Researcher: The binder covers a stretch of strands and neighbouring loops on a ChsH2 rubredoxin-like zinc ribbon domain-containing protein from Burkholderiaceae.

The target sequence is: MELTVFRCTQCGTTLFPARYLCPHCGADQWAATPAGPGTVEETTVVRHRVGAQGAGDAHLASVRTAAGPVVVARLDQALQPGDIVTLALDDAMRVLAHPHAGA

The starting minibinder, 92 residues long, is: GITIEELIEVTEEAFLEKVKKLLKGEDAEKKVKKYKKEFEKKMKKYKKKAKGEEVEIDMSDFLRLINKTLNKIIDPEFALDIMANPFNIIPG

A model of the two together, with the target as the first chain:
Amino acid sequence: MELTVFRCTQCGTTLFPARYLCPHCGADQWAATPAGPGTVEETTVVRHRVGAQGAGDAHLASVRTAAGPVVVARLDQALQPGDIVTLALDDAMRVLAHPHAGA
Amino acid sequence: GITIEELIEVTEEAFLEKVKKLLKGEDAEKKVKKYKKEFEKKMKKYKKKAKGEEVEIDMSDFLRLINKTLNKIIDPEFALDIMANPFNIIPG
Repeated sequence: MELTVFRCTQCGTTLFPARYLCPHCGADQWAATPAGPGTVEETTVVRHRVGAQGAGDAHLASVRTAAGPVVVARLDQALQPGDIVTLALDDAMRVLAHPHAGA
Repeated sequence: GITIEELIEVTEEAFLEKVKKLLKGEDAEKKVKKYKKEFEKKMKKYKKKAKGEEVEIDMSDFLRLINKTLNKIIDPEFALDIMANPFNIIPG
């Protein structure tokens, strides 16, 4: 499912995940909007200890969405700062990022 | 290596530093304690799943990612949910 973010219709504060009241102005009217393409800003890799029989690496990124919020996402491959991704949210509330170049 | 539990502790420290900056006024200390307790409660399942697992990570990269994400957050409860997310997505 494509990631959506939430814009307060009164003050324009945009955030993810949703809140009942806007933390900036106190209004309760939100527009759900697509996060849009994201730009990778910082990356890291979490690896299991060398020599241990463990799961594969987890590639993480902070991603600035076109809609405004920055989110932490798991990448499906190593990417670099500046790369463009498509963001999705799965059933476990994991934010996932995939390369956008195929769009 | 470093344990997942140690990563959680470092993340909690960064989260609470951000929460302290977001919350001002006479009730700030009480609210920070509330968010600390809620963060620890949310992390309990990830600590249990980790079972002392050690990972190799560049801590400066991890902290830069965490702090960059936190710099965009204006709501402590939003920060709580977002800072739990890395530990939801690391297992795999």

How do they meet?

Modeller: A binder loop runs along target V46 to R49, helix 3 crosses the strands around target T44 and L60, and helix 4 reaches from target P17 to R74. All structures and binding effects here are computed, not measured.

Researcher: Binder I57 rests on target V46, and L65 in helix 3 lies against target T43, L60, A61, S62 and V72. What does I57S+L65N do?

Modeller: It is predicted to weaken binding, so the starting sequence remains the working design. The variant has no reliable placement. Polar side chains probably cover this largely nonpolar patch poorly, though the two effects cannot be separated.

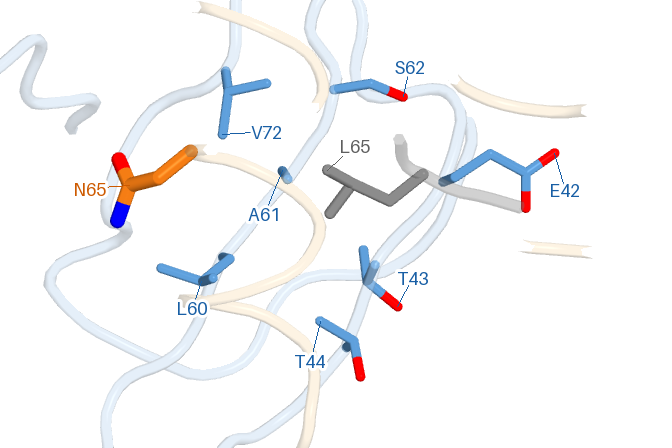
L65N overlaid on the earlier design's pose, with the old side chain gray, the new one orange and target residues, including T43, L60 and V72, blue. Only one of the repeated predictions is pictured each time, with dashes for its possible hydrogen bonds; the description keeps to bonds found in a majority of the models.

Researcher: In helix 3, D61 contacts target T44, while the terminal G92 grazes target A55 and R74. How does D61S+G92Q fare?

Modeller: This variant is expected to be a stronger binder and becomes the working design. S61 hydrogen-bonds to target T44, while Q92 only brushes target A55, G56, R74 and R94. A small hydroxyl side chain may suit the threonine, but either substitution could be responsible.

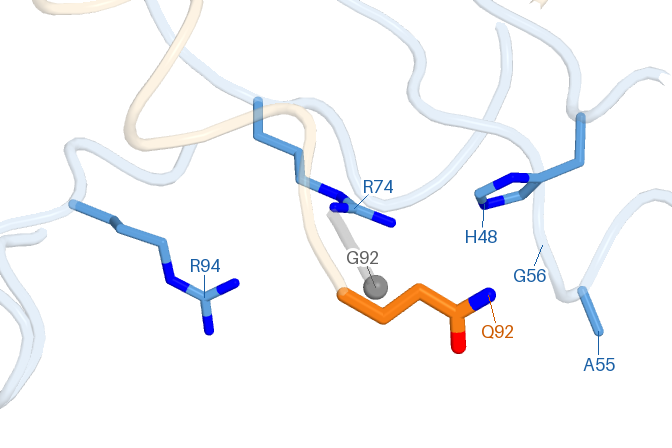
G92Q beside target A55, G56, R74 and R94.

Researcher: Binder L65 covers the patch around target L60, and N85 in helix 4 hydrogen-bonds to the backbone of target V72. What about L65G+N85D?

Modeller: The pair is computed to be strongly unfavorable and is dropped. No dependable bound structure emerges. Glycine removes the leucine's packing and may loosen the helix, while aspartate's side chain cannot donate a hydrogen bond as asparagine's can. Both could contribute.

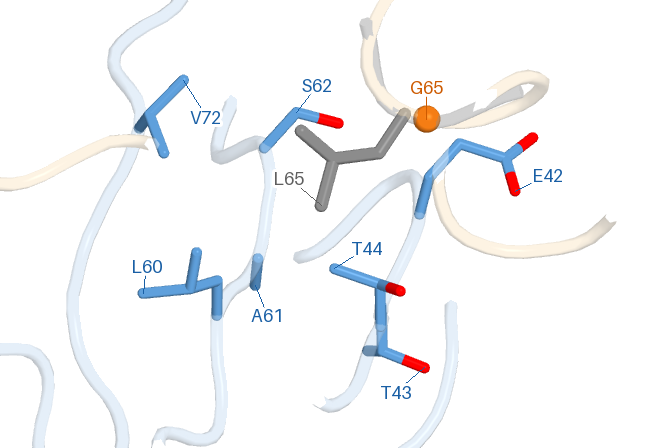
L65G with target T43, T44, L60, A61 and V72.

Researcher: Binder loop residue E53 hydrogen-bonds to target H48, and E77 in helix 4 just reaches target R19. What follows from E53V+E77I?

Modeller: A much weaker binder is expected, so both glutamates stay. How the variant would sit is uncertain. Removing negative charge near an arginine-rich surface may hurt, but there are no trustworthy contacts to confirm that.

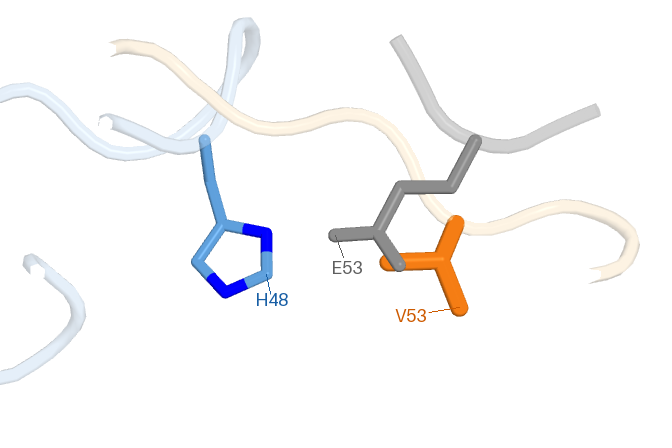
E53V overlaid on the earlier design's pose, next to target H48.

Researcher: Binder E54 lies against target R49, with both a salt bridge and a backbone-to-backbone hydrogen bond. And E54D?

Modeller: That is predicted to weaken binding and is not kept. D54 retains the packing and salt bridge but loses the backbone bond. The shorter side chain may pull the loop out of alignment as it reaches for the arginine.

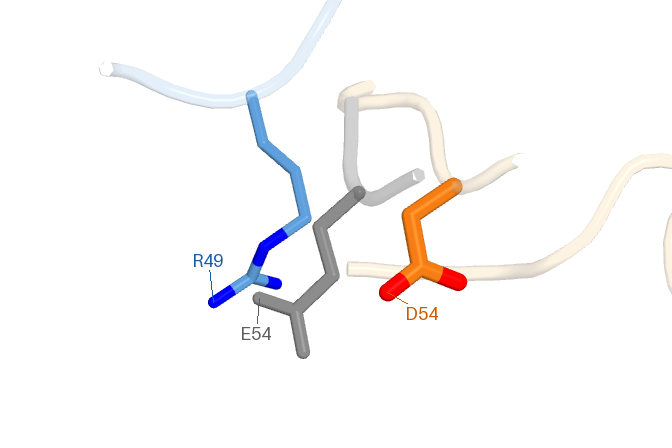
E54D beside target R49.

Researcher: K72, in the loop after helix 3, touches target V70 and sits near the positive charge of target R64. What happens with K72R?

Modeller: Predicted binding is essentially unchanged, and lysine stays. R72 adds a salt bridge to target E41 but remains near target R64. Elsewhere, binder I82 leaves target P17 and binder I90 loses its backbone bond to target R74, so gains and losses may cancel.

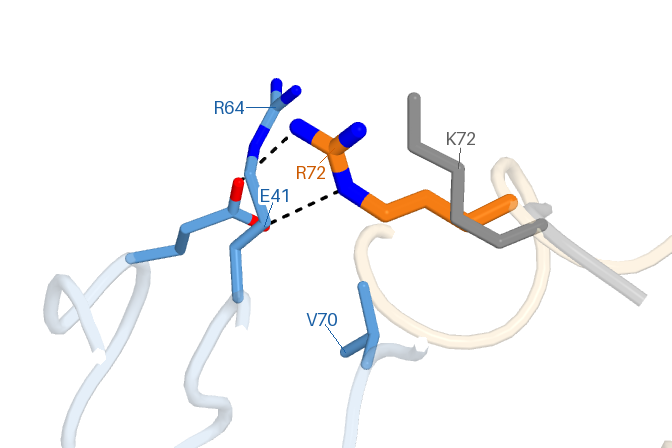
K72R with target E41, R64 and V70.

Researcher: F78 in helix 4 lies across target L15, F16 and P17. How does F78V compare?

Modeller: It is predicted to strengthen binding greatly and joins the working design. V78 contacts target L15 and R19. Binder T69 now reaches target V70, binder I82 meets target F16, and binder Q92 hydrogen-bonds to target R94. These scattered gains suggest that the bulky ring keeps the binder from settling closely.

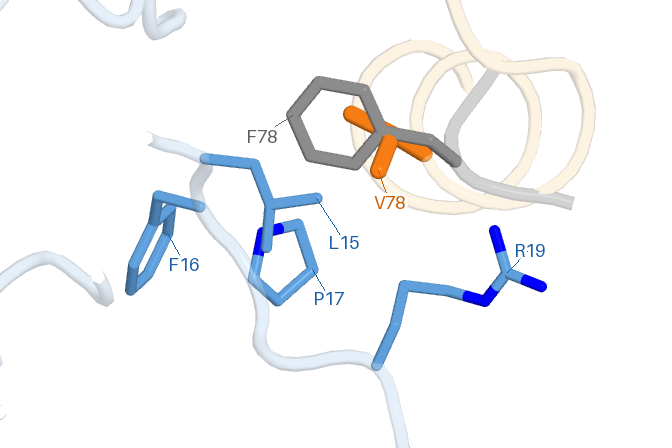
F78V against target L15, F16, P17 and R19.

Researcher: What does E53K do, given the hydrogen bond from binder E53 to target H48?

Modeller: The substitution is computed to be about neutral and is not adopted. K53 finds no lasting partner, binder P91 gains contact with target A58, and binder Q92 leaves target R94. The E53 bond and charge thus look dispensable, at least in this design, and their loss alone is a poor explanation for E53V+E77I.

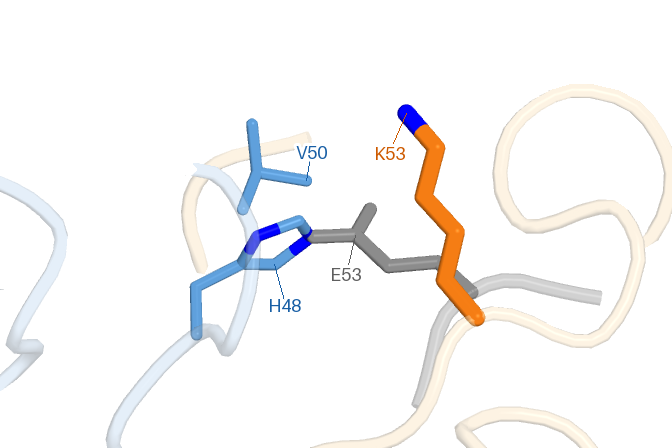
E53K near target H48 and V50.

Researcher: I90 in helix 4 nestles against target V46 and L60, with a backbone hydrogen bond to target H48. What about I90Q?

Modeller: The variant is expected to be a far weaker binder, so isoleucine remains. It cannot be placed on the target with confidence. A polar amide is probably a poor match for the valine and leucine there.

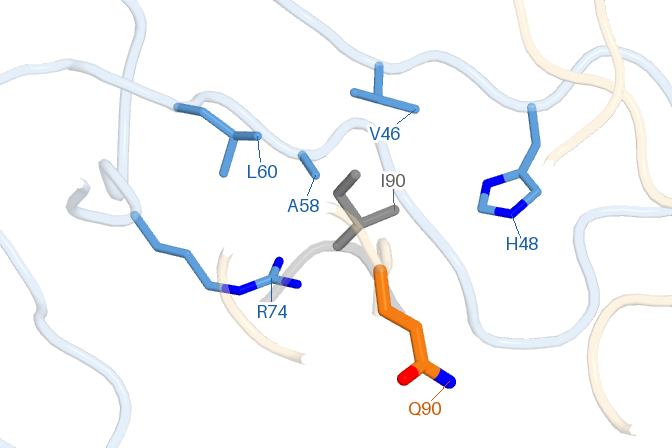
I90Q with target V46, H48 and L60.

Researcher: I74G+I90W changes that same isoleucine, along with a binder loop residue that has no consistent target contact. What is the result?

Modeller: It is computed to be highly unfavorable, and neither substitution is kept. The bound arrangement is unresolved. Tryptophan may be too large for the site, and glycine may make the loop too flexible.

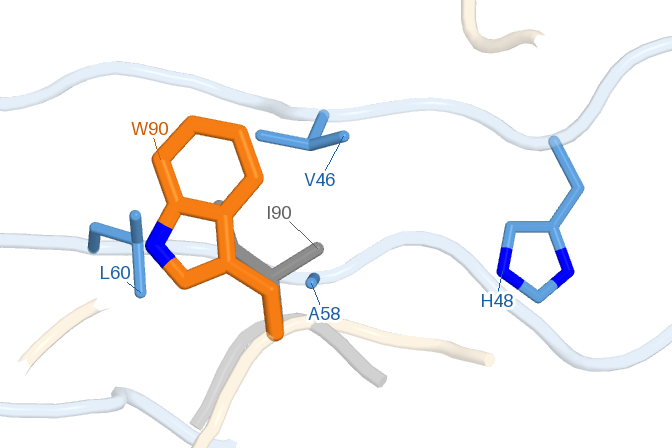
I90W with target V46, H48, A58 and L60.

Researcher: P86 in helix 4 rests on target V72. How does P86L do?

Modeller: It is computed to be favorable and is carried forward. L86 only skims target L60 and V72, while binder I82 gains a contact with target V72 and binder L65 loses one. The leucine's own contacts explain little, so perhaps replacing proline lets the helix adjust.

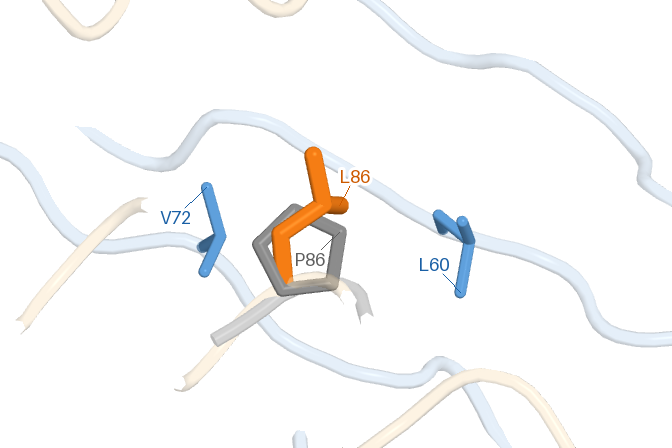
P86L beside target L60 and V72.

Researcher: With binder L86 lightly touching target L60 and V72, and binder I90 against target V46 and L60, what does L86W+I90M do?

Modeller: It is predicted to weaken binding sharply, leaving the working design as it is. W86 presses on target L60 and V72, but M90 keeps only target V46. Binder L65 also loses target L60, and binder T69 loses target V72. Tryptophan may displace its neighbours, or methionine may fit less well than branched isoleucine.

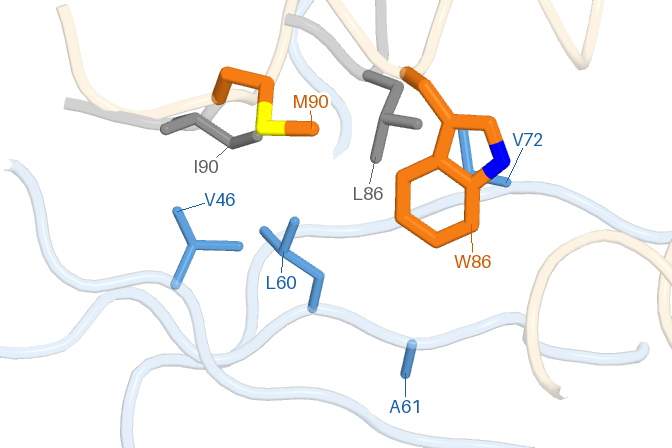
L86W+I90M with target V46, L60, A61 and V72.

Researcher: N88 in helix 4 hydrogen-bonds to the backbone of target A92. What happens with N88F?

Modeller: A much weaker binder is expected, and asparagine stays. F88 makes only glancing contact with target A92 and R94, and binder T69 loses a hydrogen bond to target S62. The ring apparently gives up a polar anchor for very little packing.

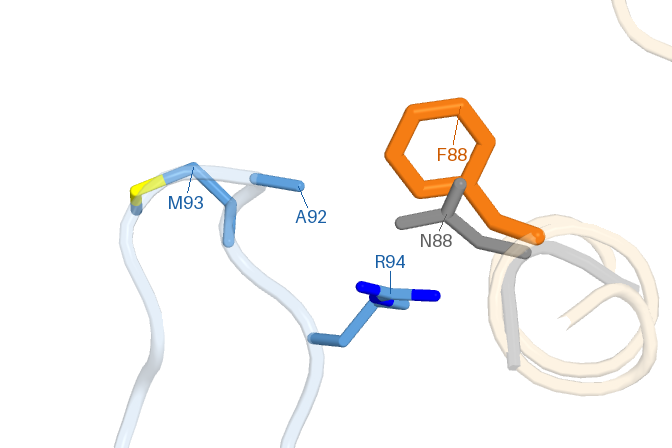
N88F near target A92, M93 and R94.

Researcher: Next to it, binder I89 contacts target L60, V72, A73, R74 and R94, and its backbone bonds to that R74. And I89W?

Modeller: This is computed to be unfavorable and is set aside. W89 lies against target V72, R94 and V95, giving up the other contacts, and binder N88 loses its bond to target A92. The larger ring probably cannot fit where isoleucine does.

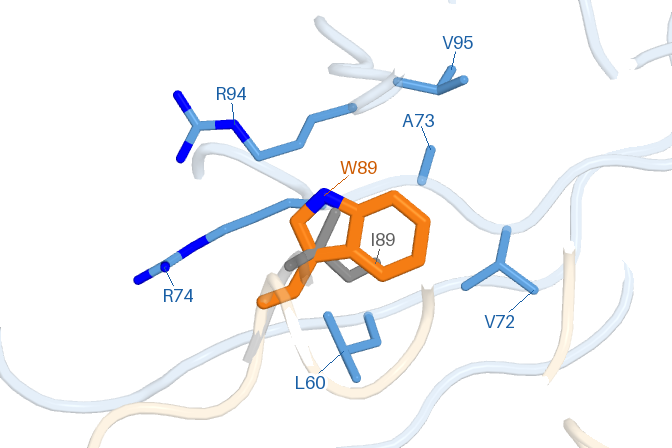
I89W among target L60, V72, R74, R94 and V95.

Researcher: Binder E56 pairs its backbone with target R47 and forms a salt bridge with target R49, while binder E77 leans on target R19. What about E56S+E77L?

Modeller: Predicted binding stays about level, so the working design stands. S56 keeps the backbone pairing without the salt bridge, and L77 still touches target R19. Neither charge seems essential, although new backbone bonds from binder I90 and P91 to target R74 may compensate. The earlier E53V+E77I result remains unexplained.

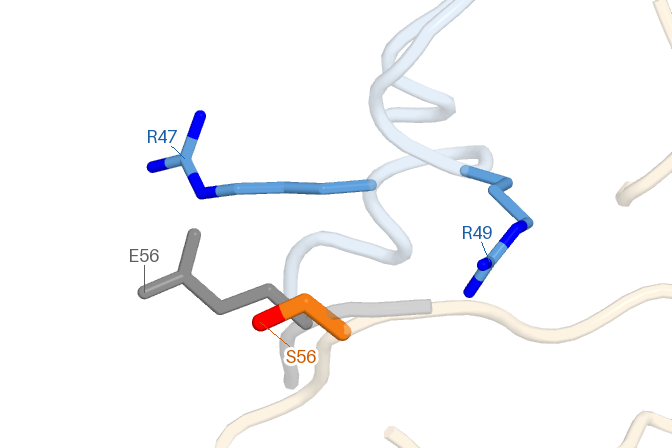
E56S beside target R47 and R49.

Researcher: Binder I57 contacts target V46, and I82 in helix 4 touches target P17 and V72. How does I57V+I82Q fare?

Modeller: The pair is predicted to strengthen binding, and both are kept. V57 preserves the contact with target V46, while Q82 hydrogen-bonds to the backbones of target F16, V70 and V72. Binder I90 and P91 also gain backbone bonds to target R74. Glutamine plausibly satisfies backbone groups that isoleucine cannot, though no variant isolates its effect.

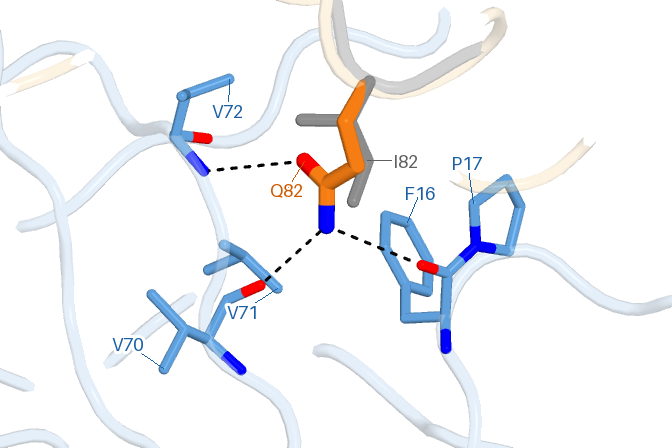
I82Q with target F16, P17, V70, V71 and V72.

Researcher: Which design comes out best overall?

Modeller: The one carrying I57V+D61S+F78V+I82Q+P86L+G92Q. It is expected to be a far stronger binder than the start, and its interface is modelled with confidence.

Its sequence is: GITIEELIEVTEEAFLEKVKKLLKGEDAEKKVKKYKKEFEKKMKKYKKKAKGEEVEVDMSSFLRLINKTLNKIIDPEVALDQMANLFNIIPQ

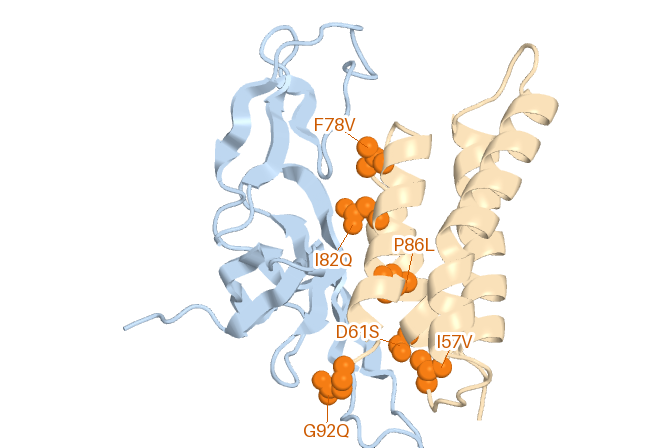
The whole final complex, with the target pale blue, the binder pale orange and side chains that differ from the start as orange spheres.

Researcher: So what does this target want from a binder?

Modeller: The predictions favor medium-sized aliphatic side chains over target V46, L60 and their neighbours. Binder I89 and I90 are the clearest cases, with L65 and V57 supported only by paired substitutions. They also prefer compact valine to phenylalanine at binder position 78, beside target L15, and leucine to proline at 86.

Around that core, they favor hydrogen bonds to the target's backbone, from binder N88, probably Q82, and the loop backbone at 56. Binder S61 may help through target T44, and glutamate is preferred to aspartate at 54, facing target R49. Gaining or losing a peripheral salt bridge need not change predicted binding.

They disfavor a polar side chain at binder position 90 and aromatic rings at 78, 88 and 89. Paired variants also caution against tryptophan at 86 or 90, and against glycine or a polar residue at 65.